# Side-Chain Replacements in a Nanobody against the DUF4440 Domain-Containing Protein of Actinacidiphila

The target is a DUF4440 domain-containing protein from Actinacidiphila.

Target sequence: MGMDQVALEAALHDAEQRLQAAVRAGDAQELDRLLDDRVIYTGPDGSTMTKEEDLGAHRSRALAVEVFDQQDLHVTVVDSTGITRVLARLEGTAGGHPFKARLRYTRTWIHADGSWRVLAAHASAVPDLG

Starting nanobody, with each chain numbered sequentially from its first residue: QVQLVESGGGSAQPGGSLRLSCAVSGSLFNLSNMGWFRQAPGKQRELVARIRRKDGIINYADSVKGRFTISRDNGWNTVYLQSNSLKPEDSAVYYCNVIEFFGTISISFDYWGQGTQVTVSS

In silico complex, binder last:
Amino acid sequence: MGMDQVALEAALHDAEQRLQAAVRAGDAQELDRLLDDRVIYTGPDGSTMTKEEDLGAHRSRALAVEVFDQQDLHVTVVDSTGITRVLARLEGTAGGHPFKARLRYTRTWIHADGSWRVLAAHASAVPDLG
Amino acid sequence: QVQLVESGGGSAQPGGSLRLSCAVSGSLFNLSNMGWFRQAPGKQRELVARIRRKDGIINYADSVKGRFTISRDNGWNTVYLQSNSLKPEDSAVYYCNVIEFFGTISISFDYWGQGTQVTVSS
């Protein structure tokens, strides 16, 4: 018997947590394992980023995430497709700029060869209410 | 530390030409767009032309189509604006702009030059 629904959901929850820890640590080797080679990040202005660009940002420390506080993690699995949604607060530096952000992430994952890998990602900014 | 330095501005007669250049120095990790904006006195800054790095798609403001041409060098270290058939309404401060995108945090950073004045006599 292959992995059942409950086991796949638990594994995806774990994969999302590992991804966030890898981002916090700047662990490009772990990110390489968690990202599908085809992954595309899409931004609000239509900008895109590939896996190699993302790994490069961590390796060069062009991106350094110092705070990554997550909440509201939701996991959905349909066959070999996974969706994670999480609200996160991030702080760090990017391109020499300090940043603070509140983001709602949605990531699409694929399960293949016994593991979950990210296939697509987008995050929307959540504004602070004054 | 990324810096943008514009050059090539100045005075022109109606129907004349100017070639604006913007030198990009420093390291940009993920340059996504380069472009030119302009601002005339009492007006909002407006897009003139933009080129997207990933696919080369170019957008022009309607007011400059057919008269202005954006281009760049092979290394994306310099972006140019060839401004032909100049009109008095093209008079403005022209600003170079580049955008850097970090997908992991879904943030773009805009970088702006100090601007170069273009003045077309009336």

Every structure below is a computed model, and every verdict of better or worse binding is derived from the interfaces in such models, not from measurement.

## F101L

The F101L mutant, altered in CDR3, is predicted to bind worse than the starting design, which remains the working design. Binder F101 packs against target residues T42, G43, S47, T48 and M49. L101 keeps G43, T48 and M49 but loses T42 and S47. The smaller, non-aromatic side chain probably covers less of this surface.

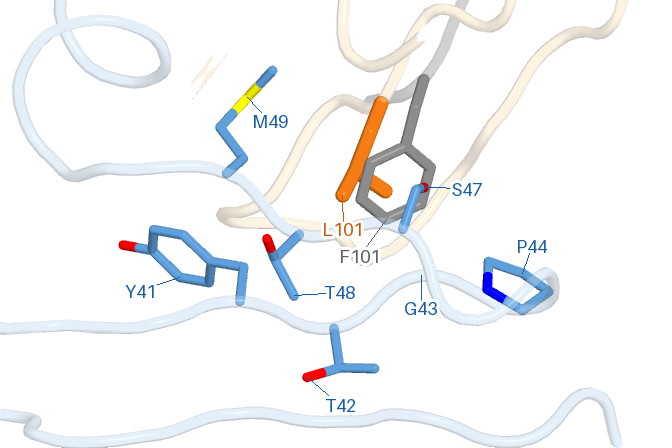
Close-up of F101L, with the old side chain in gray, the new one in orange, and target residues including T42, G43, S47, T48 and M49 in blue. Each close-up shows one of several predicted models, with close polar atoms joined by dashes; the text follows the consensus of the predictions, so the two can differ.

## I99A + F101W + T104I + F109N

This mutant, with four replacements in CDR3, is also predicted to bind worse, and none of them is kept. A99 loses a slight contact with target D45. W101 still covers the T42 to M49 surface, adds Y41 and hydrogen-bonds to S47. T104 had packed on V23 and L63, with a side-chain hydrogen bond to D54 and a backbone one to target Y105. I104 packs on L19, Y41 and D54, and only its backbone hydrogen-bonds, to D54 and R107. N109 exchanges packing on A94 and H97 for a hydrogen bond to the backbone of A94. Elsewhere, binder S32 loses its hydrogen bond to S47. The loss of polar side-chain bonding at position 104 may contribute, but the four effects cannot be separated.

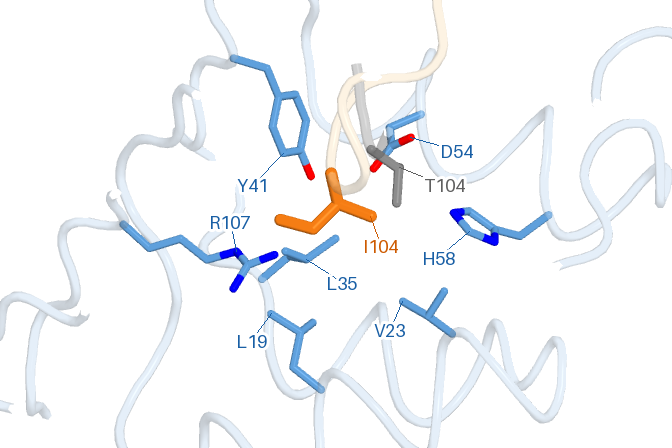
Close-up of T104I, with target residues including L19, V23, Y41, D54 and R107 in blue.

## I99R + T104S + S106G + S108L

This mutant, again with four CDR3 replacements, is predicted to bind better than the starting design, and all four are carried forward into the working design. R99 forms a salt bridge with target D45, which I99 only grazed. S104 gives up packing on V23 and L63, but its side chain hydrogen-bonds to D54 and H58 and its backbone to D54. G106 loses the hydrogen bond that S106 made to the backbone of A123. L108 replaces a hydrogen bond to D45 with packing on P44 and D45. The new pairing of opposite charges at R99 is a plausible source of the gain, though no replacement is tested alone.

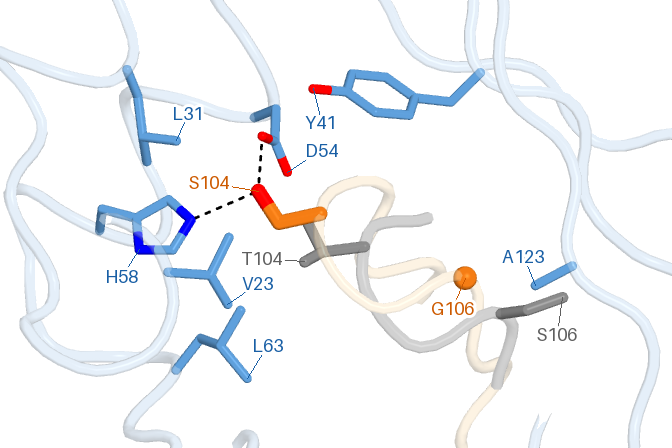
Close-up of T104S and S106G, with target residues including V23, D54, H58, L63 and A123 in blue.

## S104Y

Replacing S104 with tyrosine is predicted to destabilize the complex strongly, so the working design keeps serine. Y104 actually touches more of the target, packing on V23, L31, Y41, D54 and H58. It keeps the backbone hydrogen bond to D54 and a side-chain bond to H58, but loses the side-chain bond to D54. Nearby, binder I105 gives up F99 for V23, and the hydrogen bond to S47 passes from S32 to N33. The bulk of tyrosine probably disturbs its neighbours more than its added contacts repay.

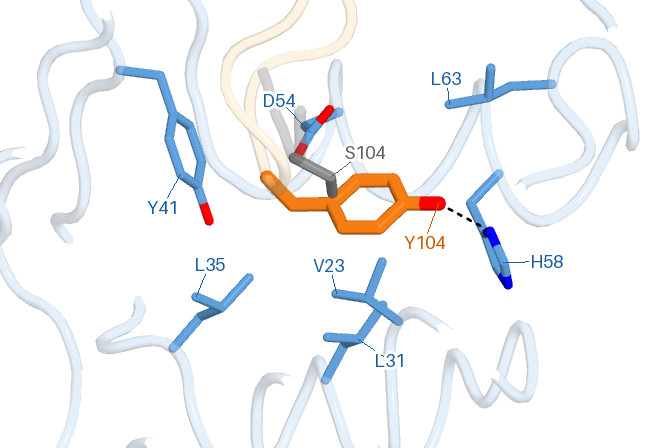
Close-up of S104Y, with target residues including V23, L31, Y41, D54 and H58 in blue.

## L108R + F109L

A large predicted loss follows from this pair of CDR3 replacements, and neither is kept. In the working design L108 packs on P44 and D45 of the target, and F109 on A94 and F99. The mutant is not modelled in a reliable position, so its contacts cannot be compared. Charge alone would not forecast this result, since arginine could in principle pair with D45, although R99 already does so.

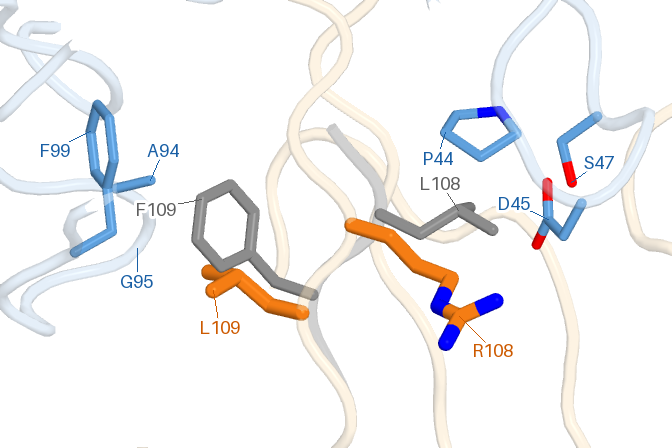
Close-up of L108R and F109L, with target residues including P44, D45, A94 and F99 in blue.

## F101R + F109V

The double mutant is predicted to bind worse, and the working design stands. F101 now packs on Y41 as well as on T42, G43, S47, T48 and M49. R101 retains only G43 and M49 and hydrogen-bonds to both the side chain and the backbone of S47. V109 keeps A94 and exchanges F99 for H97. Binder S32 also loses its hydrogen bond to S47. A charged side chain is probably a poor substitute for the aromatic ring at position 101, but the share due to V109 is unknown.

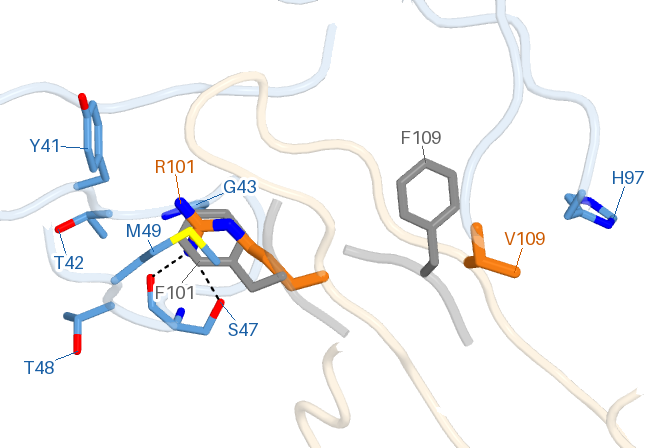
Close-up of F101R and F109V, with target residues including Y41, T42, S47, M49 and H97 in blue.

## S104M + G106R

This CDR3 double mutant is predicted to bind much worse, and the working design is unchanged. S104 holds D54 and H58 through hydrogen bonds, while G106 lies lightly against P44, L103 and A123. No dependable placement emerges for the new side chains. Methionine cannot reproduce the hydrogen bonds of the serine side chain, which may explain part of the loss; arginine's part remains open.

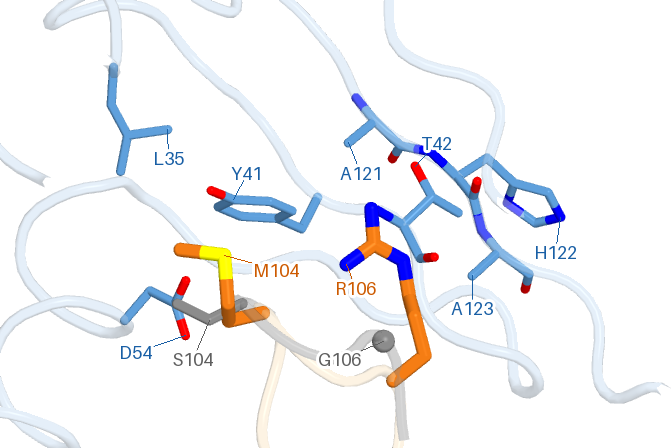
Close-up of S104M and G106R, with target residues including Y41, D54, H122 and A123 in blue.

## F29E + G103L

Joining a CDR1 replacement to one in CDR3, this mutant is expected to hurt binding severely, and it is set aside. F29 packs on S60 and A62 of the target; G103 makes only light contact with Y41, M49 and D54. The model gives no trustworthy new contacts. Putting a charge where a nonpolar ring sat, and a bulky side chain where there was none, could each be harmful, but the pair does not show which matters.

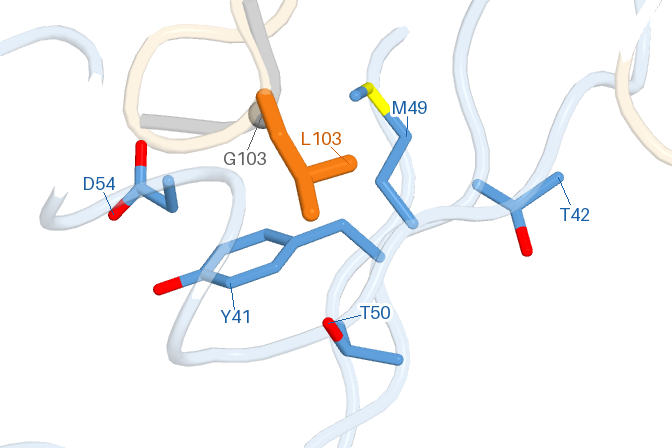
Close-up of G103L, with target residues Y41, T42, M49, T50 and D54 in blue.

## F102W

The F102W mutant, altered in CDR3, is predicted to bind better, and W102 joins the working design. F102 packs on A57, A62, L63 and A94. W102 keeps the last three and exchanges A57 for G95, while binder F109 regains packing on H97. The larger aromatic side chain appears to suit this mostly nonpolar patch.

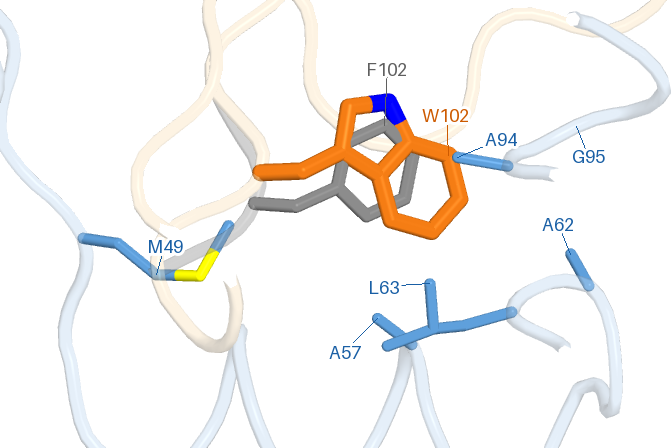
Close-up of F102W, with target residues A57, A62, L63, A94 and G95 among those in blue.

## G103D

Replacing G103 with aspartate brings a large predicted loss, and glycine stays in the working design. G103 merely brushes Y41 and M49 of the target, so little direct contact is at stake. The mutant's interface is not modelled with confidence. The likeliest reason is size: there seems to be little room here for any side chain.

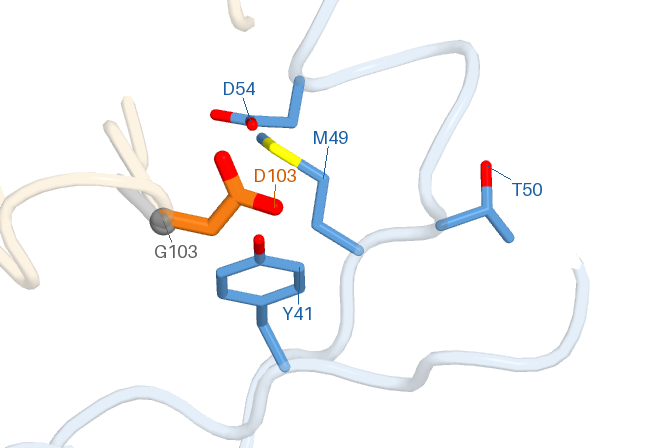
Close-up of G103D, with target residues Y41, M49, T50 and D54 in blue.

## F29L + F109I

This mutant, with one replacement in CDR1 and one in CDR3, is predicted to bind better, and both become part of the working design. The contacts do not explain why. F29 packs on S60, A62 and G95 of the target, whereas L29 only skims S60 and A62. F109 packs on A94, H97 and F99, whereas I109 keeps H97 alone. Both positions remain nonpolar, and their separate contributions are unknown.

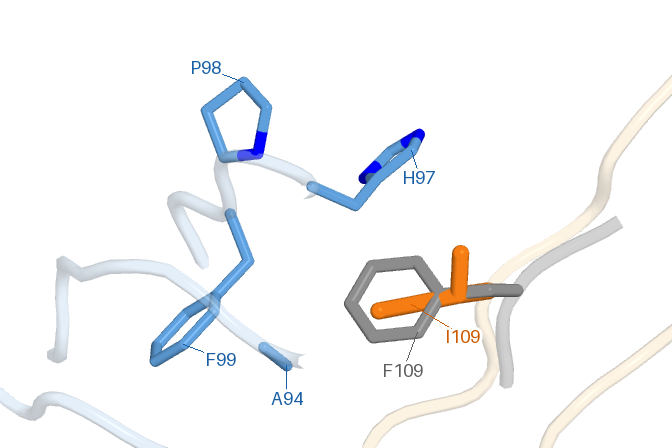
Close-up of F109I, with target residues A94, H97, P98 and F99 in blue.

## F101P + G103I + S104P + L108W

The quadruple CDR3 mutant is predicted to bind far worse, leaving the working design as it was. It alters the broad packing of F101, the tight spot at G103, the hydrogen bonds of S104 to D54 and H58, and the packing of L108 on P44 and D45. The modelled position is too uncertain to read contacts from. Proline at 104 lacks the polar side chain that serves D54 and H58, one probable cause among several.

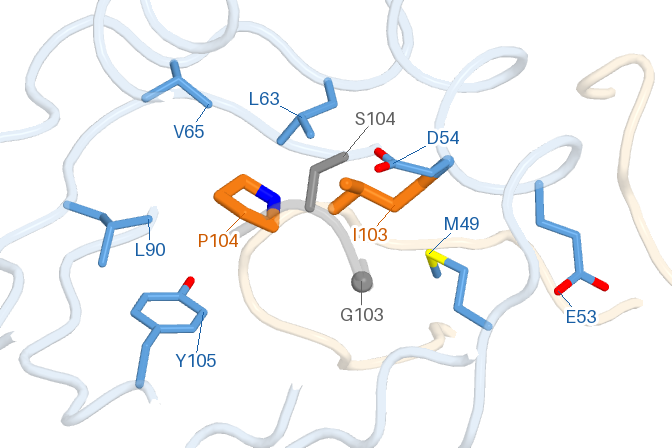
Close-up of G103I and S104P, with target residues including M49, D54, L63 and Y105 in blue.

## S32G + G103E + I105F + I109V

Across CDR1 and CDR3, these four replacements together are predicted to destabilize the complex greatly, and none is retained. S32 had hydrogen-bonded to target S47. I105 had packed on L63, L90 and F99, with its backbone hydrogen-bonded to target Y105, and I109 had packed on H97. The new interface cannot be placed reliably. Glycine at 32 removes the side chain that bonds S47, but the blame cannot be divided.

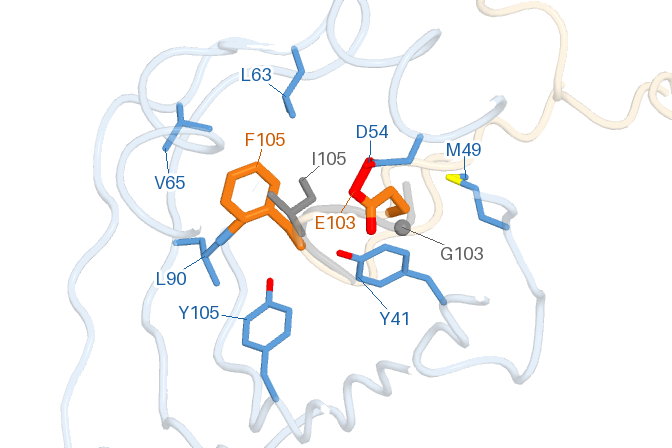
Close-up of G103E and I105F, with target residues including Y41, D54, L63, L90 and Y105 in blue.

## R53E + K54R

In CDR2, this pair is predicted to leave binding essentially unchanged, and the working design keeps R53 and K54. R53 forms a salt bridge with target E53; the binder's new E53 makes no lasting contact. R54 reproduces all that K54 did: hydrogen bonds to the side chain and backbone of T48, and a salt bridge with target E53. That surviving charge pair may be why the lost one costs so little.

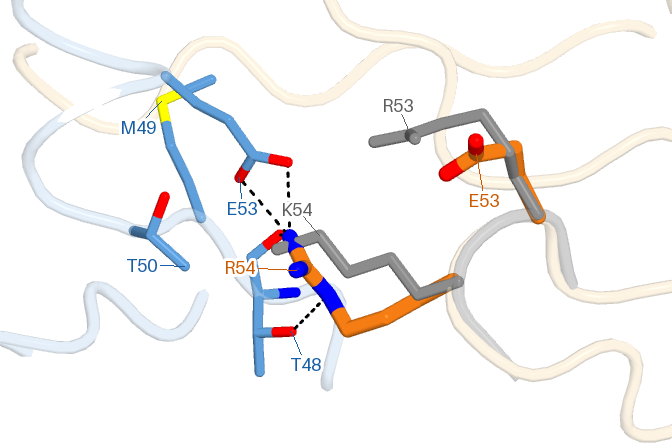
Close-up of R53E and K54R, with target residues T48, M49, T50 and E53 in blue.

## I105V + L108R

This CDR3 double mutant is expected to bind much worse, so isoleucine and leucine remain. I105 packs on L63, L90 and F99 of the target, and L108 on P44 and D45. The replacements have no credible modelled pose. Valine is nonpolar but smaller, and may fill the space among L63, L90 and F99 less well; the effect of R108 cannot be separated from it.

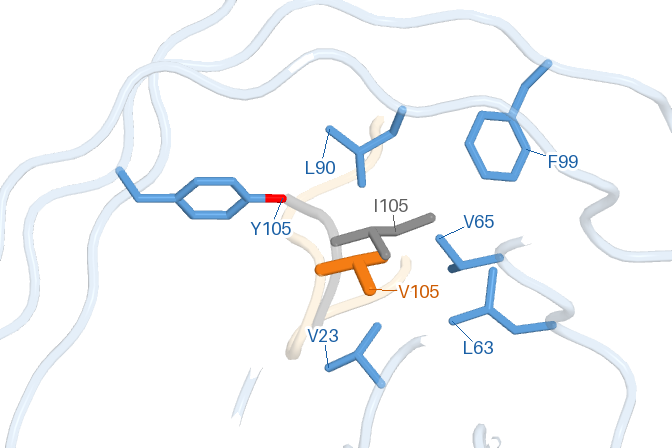
Close-up of I105V, with target residues including V23, L63, L90, F99 and Y105 in blue.

## N33Q + R53P

Combining a CDR1 replacement with one in CDR2, this mutant shows no meaningful predicted change, and neither is adopted. N33 lies lightly against D45 and S47 of the target, and Q33 touches only D45. P53 loses the salt bridge to target E53. With K54 still paired to that residue, the contribution of R53 may be largely redundant.

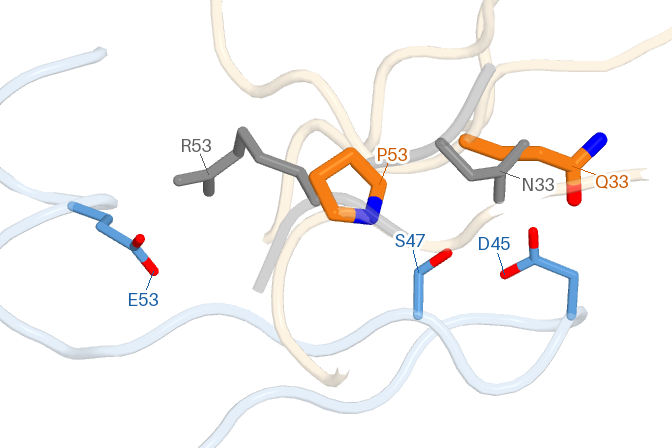
Close-up of N33Q and R53P, with target residues D45, S47 and E53 in blue.

## R53S

On its own, R53S in CDR2 is predicted to bind about as well as the working design, which keeps arginine. S53 makes no stable contact, so the salt bridge to target E53 disappears without a noticeable penalty. This fits the view that K54 is enough to satisfy that charge.

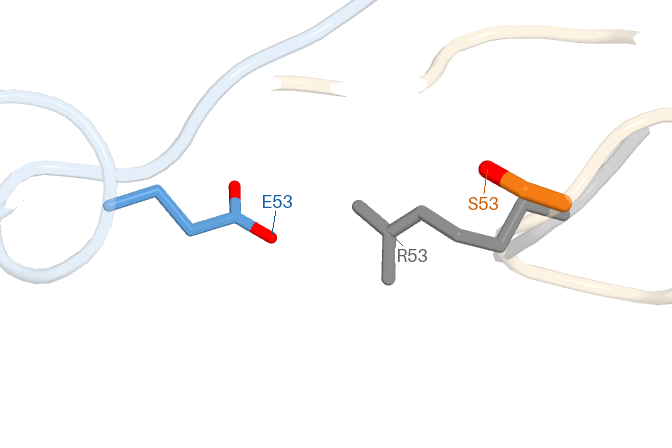
Close-up of R53S, with target residue E53 in blue.

## S32N

The S32N mutant, altered in CDR1, is predicted to bind worse, and serine is kept. The contacts give no clear reason: N32 retains the hydrogen bond to target S47 and packs on it as well. Asparagine is larger than serine, and may fit less comfortably here.

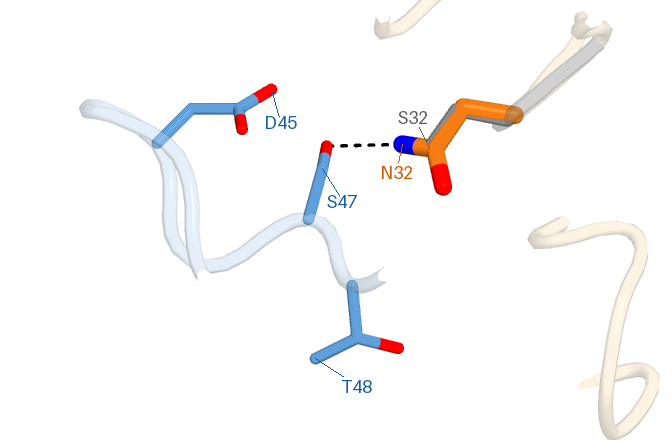
Close-up of S32N, with target residues D45, S47 and T48 in blue.

## The final design

The best design carries F29L, I99R, F102W, T104S, S106G, S108L and F109I. It is predicted to bind far better than the starting nanobody, through a confidently modelled interface.

Final sequence: QVQLVESGGGSAQPGGSLRLSCAVSGSLLNLSNMGWFRQAPGKQRELVARIRRKDGIINYADSVKGRFTISRDNGWNTVYLQSNSLKPEDSAVYYCNVREFWGSIGILIDYWGQGTQVTVSS

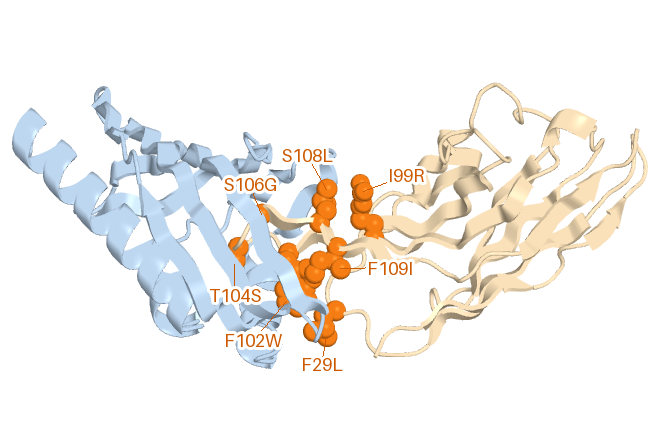
The whole final complex, with the target in pale blue, the binder in pale orange, and the side chains that differ from the start as orange spheres.

## What this target wants from a binder

The predictions favor an interface carried mainly by CDR3. Position 101 calls for phenylalanine over the target's Y41 to M49 surface: leucine alone costs binding, and tryptophan, arginine and proline appear only in mutants that lose. Position 102 favors a large aromatic side chain against A62, L63, A94 and G95, and tryptophan's gain there is isolated.

Position 104 favors a small polar side chain that can hydrogen-bond to D54 and H58. Tyrosine alone is strongly unfavorable, and isoleucine, methionine and proline fare badly in company. Position 103 should stay glycine: aspartate alone brings a large loss, and every other side chain tried there belongs to a losing combination. Isoleucine at 105 suits the nonpolar group of L63, L90 and F99, though valine and phenylalanine were never tested alone.

Some lessons are shared. Arginine at 99, opposite D45, glycine at 106 and leucine at 108 arrive together with S104, so their individual worth is unproven. Arginine at 108 or 106 occurs only in mutants with large losses, and is best avoided provisionally. Leucine at 29 and isoleucine at 109 also arrive as a pair, with a gain their contacts do not explain.

Outside CDR3, serine at 32 is preferred to asparagine beside S47. A positive charge at 54, either lysine or arginine, serves T48 and E53. Position 53 is tolerant, and is a reasonable place to vary the binder for other purposes. Overall, the predictions favor aromatic and nonpolar packing, well-placed charges and small residues where space is tight; added contacts alone do not ensure a gain.